Mutations in a minibinder against a 2Fe-2S ferredoxin-type domain

A leucine at the end of an acidic helical stretch marks the site considered here on the target, a 2Fe-2S ferredoxin-type domain-containing protein from Protostomia. The binder is an arginine-rich helical minibinder of 93 residues. Every structure and binding outcome below is a computed prediction, not a measurement.

Target sequence: MKIRFSVNVVFKKKDGTRTCVAGKVNDNLMYLAHRYEIELEGACEASLACSTCHVYVDEEFLDKLPEPVDEENDMLDLAPFLKPNSRLACQIILSKELDGLEVELPPGTRNLYVDGHKPEPH

Starting binder sequence: PSRRRRRREERFRQRRKRNKAEIIQRALNRMSNHIIRRIRRGRASSREVIRGMISMIEFILQHMHLLNRSELRELIRLLHRNIIEIIRVFRRR

The two are predicted to dock like this:
């Protein structure tokens, strides 16, 4: 059995809670979050057909990620609370250079009609 | 200063200007194609196919507020065509 290098990841919730977890090189960040019961969704199971695994990636690490593919950008464009440092966690594969990666969970991952209706036309 | 950072910020601004109806249509087609591929590979139960089609409907409901009436009508036509194709492929397997 070969030991894969450990990659530490911090999940920061909107309430300020920080959870440090230990991943391995080649772990998928979304499934790592699920393994440690972090409140991160993944409704489409990494198929790039939803934006529920949306996270903000700390600026220090953005340049260490591969550029998002067009399909990821499409789904991010539909995500609520989008920021320039937004990524889909299911597209982040851990590597040694990502040790210490910090990501923040957005306030919400679904753009529901919370008020129940569109505003009335005028 | 990083060229990747500057390019990322430029891309973000450009994405904010993109036509949402086209993005939503592409995503719906991707959802449908994903279901069809699983059916053709023999990896989709009837339950999974039904769940997938329900998810396509839920996707429209989640994003329809971004669309005007004409765009929504086109999206519903697209949904209808995709659903018919999914059913046809599933029946033939």
């Amino acid at each position: 059995m070969k030991i894969r290098f450990s990659v530490n990841v911090v999940f920061k919730k909107k309430d300020g809670t920080r959870t440090c977890v230990a991943g391995k090189v080649n772990d998928n960040l979304m499934y790592l979050a699920h393994r440690y019961e972090i409140e991160l969704e993944g409704a489409c199971e990494a198929s790039l057909a939803c934006s529920t695994c949306h996270v903000y990636v700390d600026e220090e690490f953005l340049d260490k990620l591969p550029e998002p593919v067009d399909e990821e950008n499409d789904m991010l464009d539909l995500a609520p609370f989008l920021k320039p440092n937004s990524r889909l966690a299911c597209q982040i594969i851990l590597s040694k250079e990502l040790d210490g990666l910090e990501v923040e969970l957005p306030p919400g991952t679904r753009n529901l009609y919370v008020d129940g209706h569109k505003p009335e036309p005028h | 200063p990083s060229r990747r950072r500057r390019r990322r910020e430029e891309r973000f601004r450009q994405r904010r200007k993109r036509n949402k109806a086209e993005i939503i249509q592409r995503a719906l087609n991707r959802m449908s194609n994903h279901i069809i591929r699983r059916i053709r590979r023999g990896r989709a139960s009837s339950r999974e196919v039904i769940r997938g089609m329900i998810s396509m409907i839920e996707f429209i409901l989640q994003h329809m507020h971004l669309l005007n009436r004409s765009e929504l009508r086109e999206l519903i036509r697209l949904l209808h065509r995709n659903i018919i194709e999914i059913i046809r492929v599933f029946r033939r397997r």

That leucine, target L78, initially meets binder I23 and I24 in helix 2 and F59 and H63 in helix 3. Binder arginines form salt bridges with target E59, D63, E67, D74 and D77, while binder F12 rests on the target's L82–P84 loop. Each candidate is made from, and compared with, the best design so far.

R4D with H63V renders the binder less potent in predicted binding. Originally, binder R4 in helix 1 lies against target D63, and H63 against target L78. The candidate cannot be placed reliably, so its contacts are unknown. Repulsion near target D63 and poorer coverage of the leucine are both plausible causes. Neither mutation is kept.

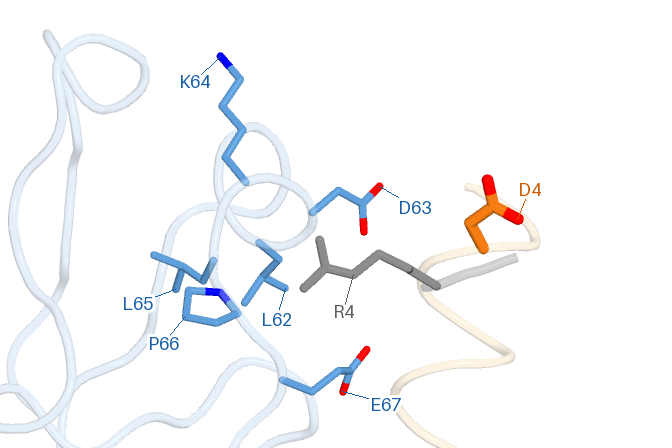
R4D, overlaid on the earlier pose near target L62, D63 and E67, with the old side chain gray, the new one orange and target residues blue. Each close-up shows one of several predicted models, with close polar atoms joined by dashes; the text goes by what most predictions agree on, which may be fewer bonds.

What F12H with L66F does, basically, is leave predicted binding as it was. Histidine at binder position 12, in helix 1, retains the contacts with target L82, K83 and P84, suggesting that another flat ring can serve. In helix 3, F66 rests on target L78, which L66 only grazes, but the pair brings no benefit and is dropped.

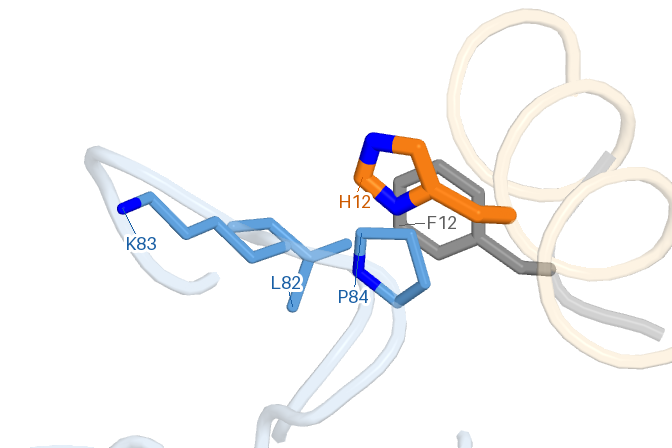
F12H beside target L82, K83 and P84.

Predicted binding with R18Y and M31I holds. Binder loop residue 18 trades salt bridges to target D74 and D77 for a faint contact with D77, while residue 31 in helix 2 stays against target A49. New bonds from binder R15 to target D74 and from binder Q62 to target R110 may compensate. The starting design stays.

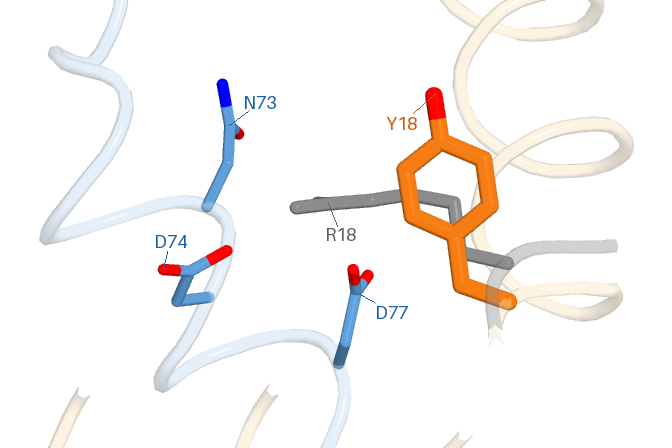
R18Y beside target N73, D74 and D77.

K20N with H63D is predicted to render the binder less potent. Beforehand, binder K20 in helix 2 hydrogen-bonds to the backbone of target D77, and H63 contacts target L78. No dependable pose emerges afterward. A carboxylate probably suits a leucine surrounded by acids poorly, although losing the lysine may also matter. Both mutations are discarded.

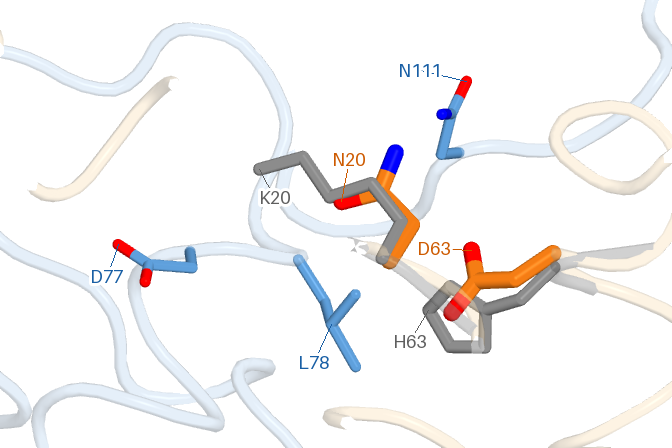
H63D and K20N, overlaid on the earlier pose near target D77, L78 and N111.

The effect of M31K with M64L is to leave modelled binding as it was. Binder K31 contacts target A49 as methionine does, presumably through the hydrocarbon part of its side chain. Position 64 in helix 3 has no lasting target contact with either residue. Neither mutation is carried forward.

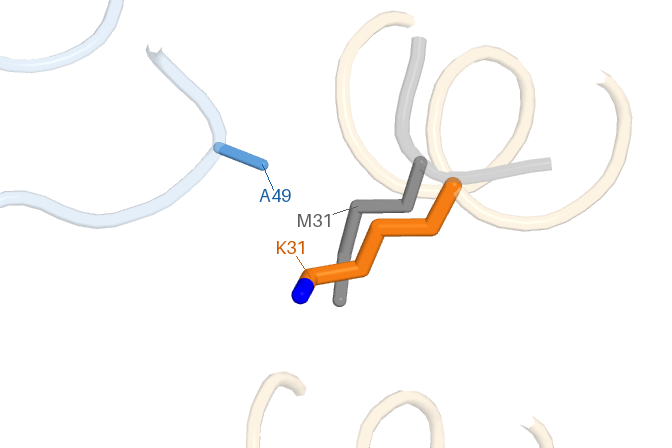
M31K beside target A49.

Computed binding with M64K and L66I holds. Both lie in binder helix 3, where residue 64 still makes no steady contact and isoleucine at 66, like leucine, only brushes target L78. These positions appear peripheral, and the starting design remains in place.

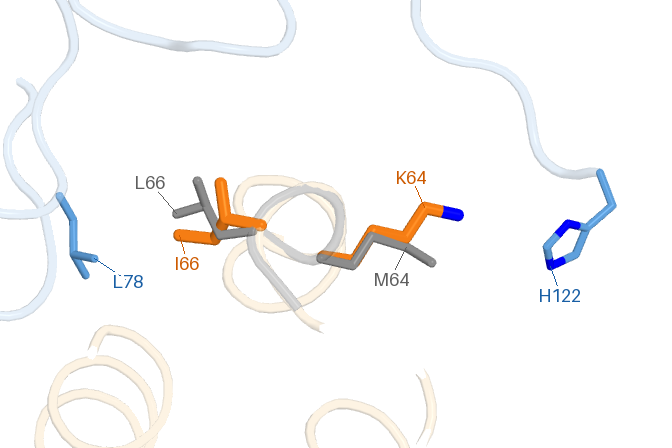
L66I and M64K with target L78 and H122.

R16A with R26E renders the binder less potent in the prediction. In helix 1, A16 gives up only a marginal contact with target L82. In helix 2, E26 replaces a salt bridge to target D74 with two neighboring negative charges. That reversal is the likelier cause, though it is not tested alone. The pair is rejected.

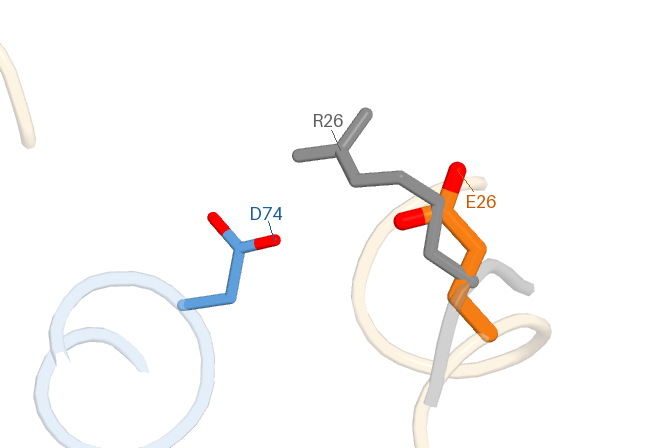
R26E beside target D74.

What H34Y does is leave predicted binding essentially unchanged. Binder H34 in helix 2 scarcely reaches target S47, and tyrosine finds no stable partner. In this pose the larger ring seems to have nothing to engage, and it is not retained.

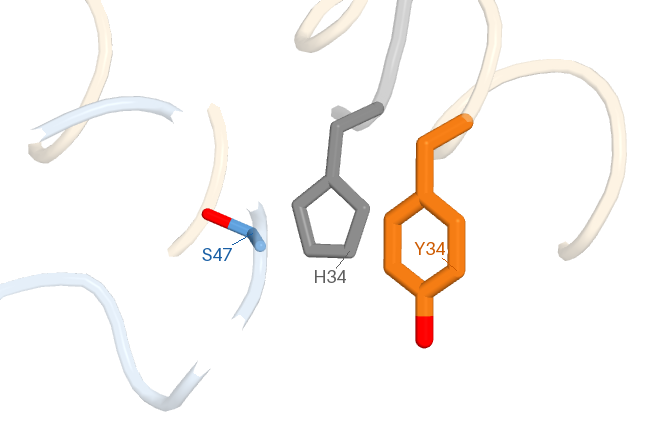
H34Y near target S47.

Predicted binding with F59L improves greatly. In binder helix 3, phenylalanine contacts target M75 and L78, whereas leucine keeps only L78. The gains appear in helix 2: binder H34 now hydrogen-bonds to target S47 and rests on A49, and binder R38 forms a salt bridge with target E45. The smaller side chain may let the binder settle closer to this target loop, so trimming one residue can help others make contact. This candidate becomes the best design so far.

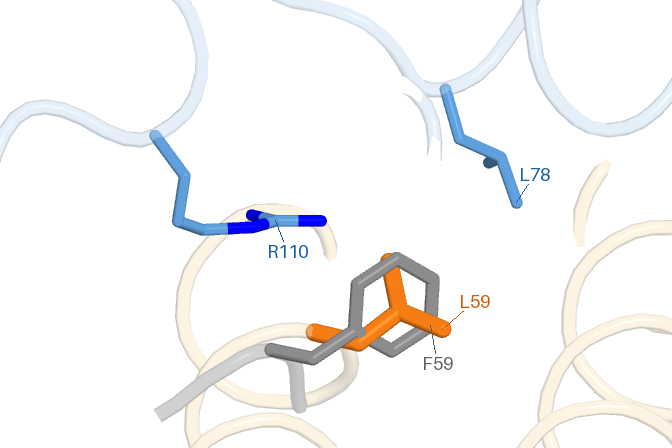
F59L near target L78 and R110, with the old binder overlaid on the new pose.

R26E with E58F renders the binder far less potent in modelled binding. Binder E26 again confronts target D74 with a like charge, and residue 58 in helix 3 loses its slight contact with target R110. The pose shifts, breaking the links from binder R15, R16 and R18 to target N73, L82 and D77, respectively. Repulsion may drive the shift, but either mutation could contribute. Neither is kept.

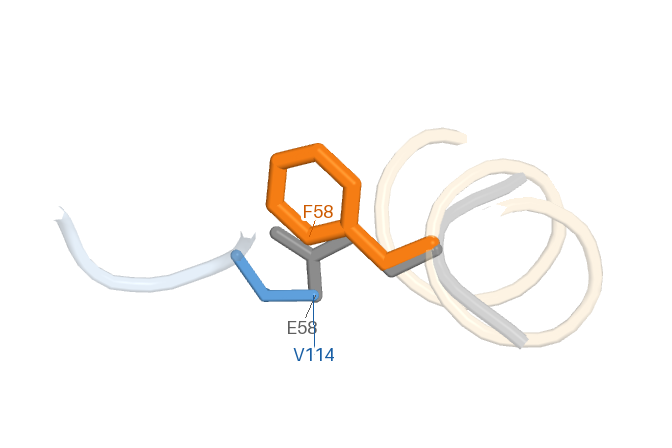
E58F with target V114, the old binder overlaid on the new pose.

What F12Y with G52F does is boost predicted binding. Binder Y12 preserves the ring's contacts with target L82, K83 and P84. In helix 3, F52 just reaches target A43 and A49, where glycine has no steady contact. Added nonpolar surface or a firmer helix could help, but the small contact changes do not show which mutation is responsible. Both join F59L in the best design so far.

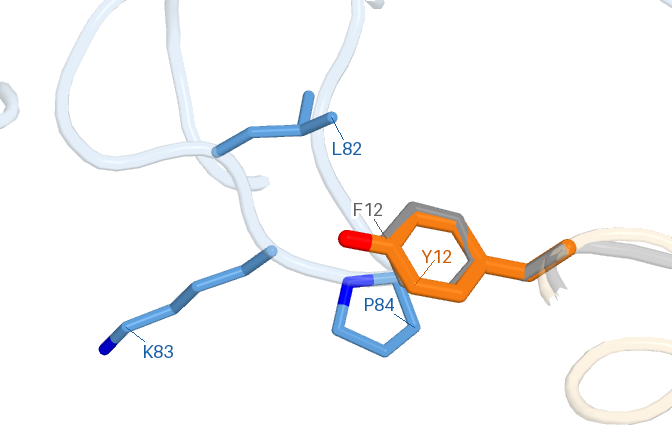
F12Y beside target L82, K83 and P84.

Computed binding with I24V and E58K worsens sharply. Binder residue 24 still meets target L78, and residue 58 has no steady contact before or after. Yet the pose moves: binder R15, R16 and R30 lose packing against target N73, L82 and A49, despite new contacts elsewhere. A shorter side chain at 24 or the reversed charge at 58 may alter how the helices sit. The pair is dropped.

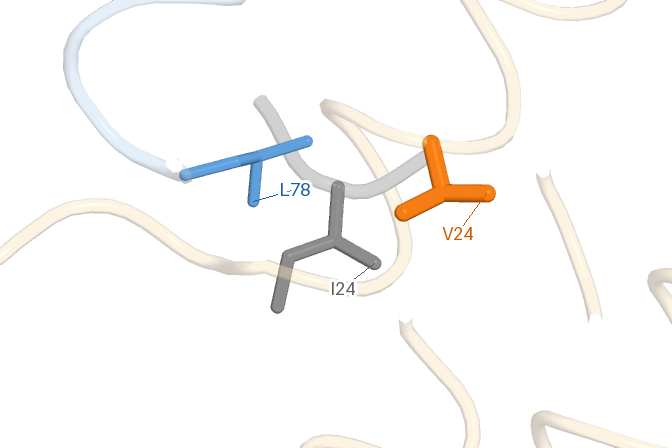
I24V beside target L78.

R4S with R8K is predicted to render the binder far less potent. In helix 1, S4 offers target D63 a hydrogen bond in place of arginine's packing and salt bridge. Binder K8 keeps contact with target L62 and D63 but loses the bridge to E59. Arginine's broad guanidinium group can span two acids, which lysine apparently fails to do here. Both arginines are retained.

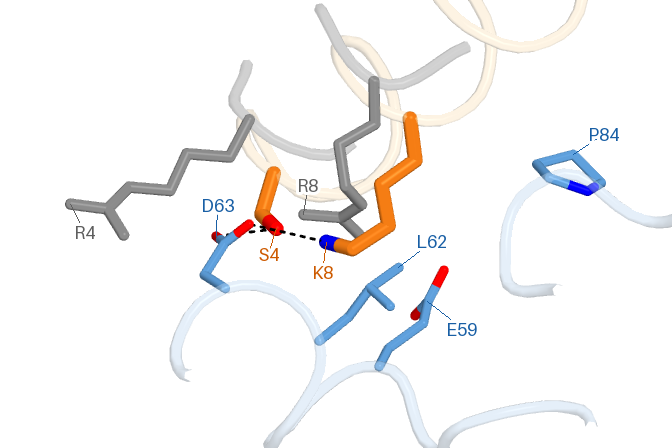
R8K and R4S with target E59, L62, D63 and P84.

The effect of E58Q alone is to reduce predicted binding. Binder Q58 gains a contact with target L112, whereas glutamate has no steady partner, so direct contacts do not explain the result. Longer-range attraction to target R110, or stabilization of the positively charged binder, would fit this loss and those involving E58F and E58K. Glutamate stays.

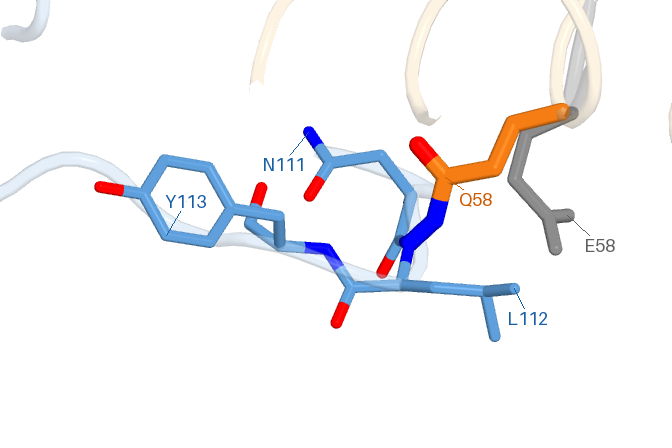
E58Q near target N111, L112 and Y113.

Modelled binding with I23V and H63N worsens greatly. Binder V23 keeps isoleucine's contacts with target D74 and L78, but N63 hardly reaches the leucine that histidine lies against. Thinner coverage of L78 by two smaller side chains may outweigh the gains, which include a salt bridge from binder R51 to target E41. The candidate is set aside.

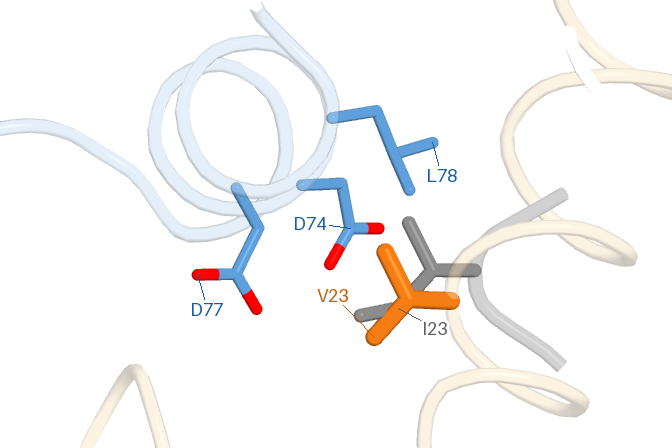
I23V beside target D74, D77 and L78.

R15V with R30M renders the binder far less potent in predicted binding. In helix 1, V15 touches target D77 and L82 but forfeits the hydrogen bond to N73 and salt bridge to D77. In helix 2, M30 lies against target L48, E71 and M75 without arginine's bonds to the L48 backbone and D74. Nonpolar contact seems a poor substitute for these polar interactions taken together. Neither mutation is kept.

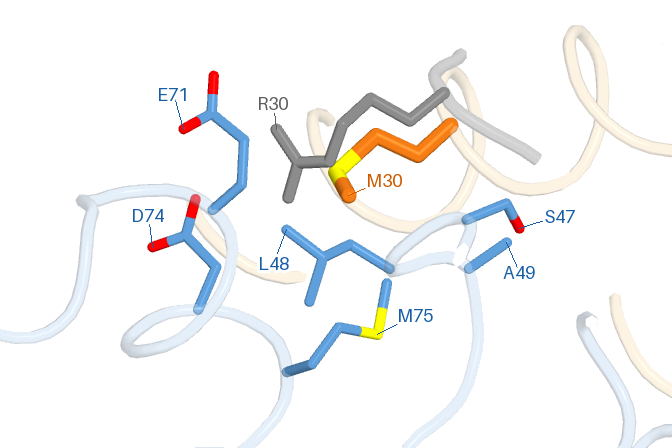
R30M among target L48, A49, E71, D74 and M75.

What Y12R with R38I does is reduce computed binding greatly. Binder R12 hydrogen-bonds to the backbone of target P84 and S86 and still touches P84, but gives up the ring's contacts with L82 and K83. Binder I38 loses the salt bridge to target E45. Either loss could account for the decline, and the pair is discarded.

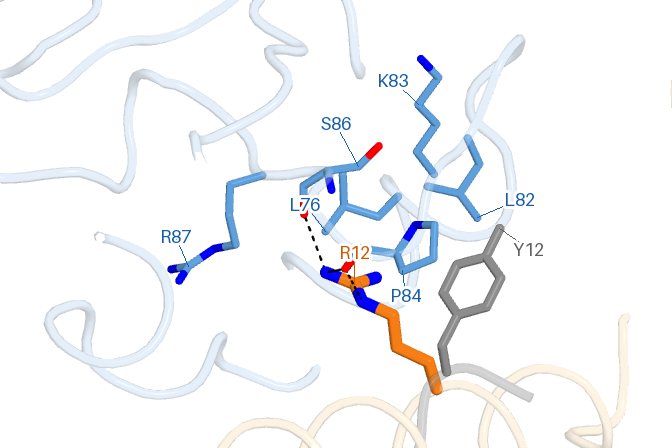
Y12R near target L82, K83, P84 and S86.

Predicted binding with Y12W and H63M holds. Binder W12 covers target L82, K83 and P84 as tyrosine does, and M63 preserves contact with target L78, suggesting that each retains the needed shape or reach. Among other adjustments, binder R30 gains contact with target L48 and loses its bridge to D74. The best design so far is unchanged.

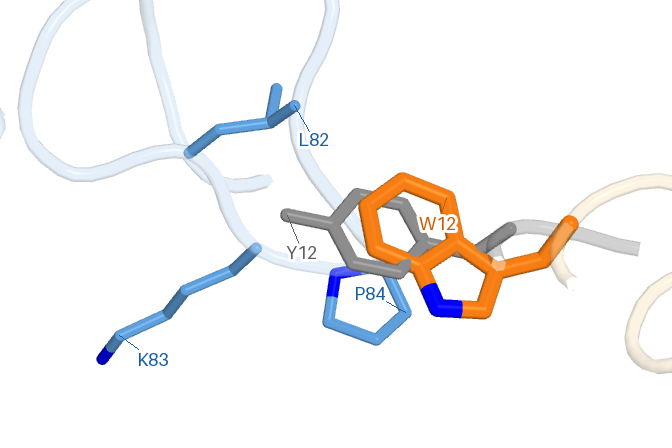
Y12W beside target L82, K83 and P84.

H34Y with R38K is predicted to render the binder more potent. Binder H34 contacts target C44 and A49 and hydrogen-bonds to S47, whereas Y34 lies against all three and hydrogen-bonds to E45. Binder K38 preserves the E45 salt bridge, and R30 gains a bond to the target S47 backbone while losing its bridge to D74. H34Y makes no difference in the starting design, so it may help only once helix 2 engages this loop, although R38K could also be responsible. Both are kept.

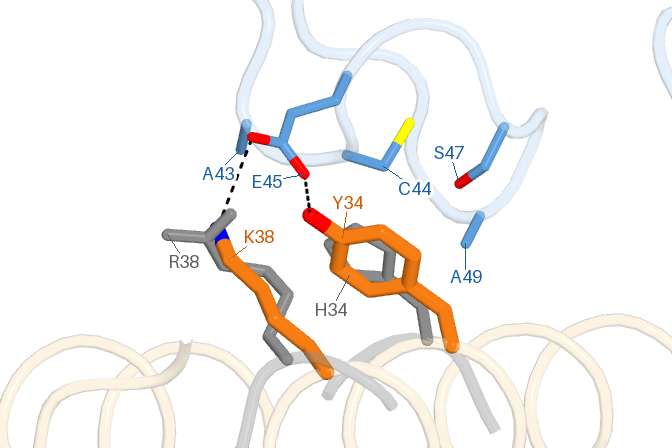
H34Y and R38K with target C44, E45, S47 and A49.

The best design overall carries F12Y, H34Y, R38K, G52F and F59L. Its interface is modelled with confidence, and it is predicted to bind far better than the start.

Final binder sequence: PSRRRRRREERYRQRRKRNKAEIIQRALNRMSNYIIRKIRRGRASSREVIRFMISMIELILQHMHLLNRSELRELIRLLHRNIIEIIRVFRRR

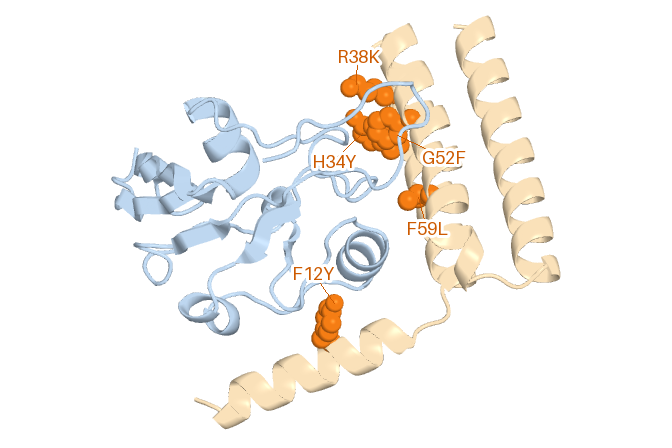
The final complex, with the target pale blue, the binder pale orange and side chains that differ from the start as orange spheres.

The predictions favor a binder that meets this target's acids with positive charge: arginines at binder positions 4 and 8 near target D63 and E59, at 15 near N73 and D77, at 26 near D74, and at 30 beside the L48 backbone. This evidence comes from paired mutations, and not every salt bridge is essential, since those of binder R18 and R30 can be lost without a net predicted penalty. Binder position 58 is an exception to the charge preference and does best as glutamate.

Around target L78, the predictions favor closely fitted packing, with isoleucines at binder positions 23 and 24, histidine or methionine at 63 and, most clearly, leucine rather than phenylalanine at 59. The target's L82–P84 loop suits an aromatic ring at binder position 12. Its A43–A49 loop suits the combination of binder Y34, F52 and a basic residue at 38. Binder positions 31, 64 and 66 tolerate the substitutions tried. The predictions argue against placing acids opposite target D63 or D74, shortening binder residues 23, 24 and 63, and exchanging the charged contacts at 15, 30 and 38 for nonpolar side chains.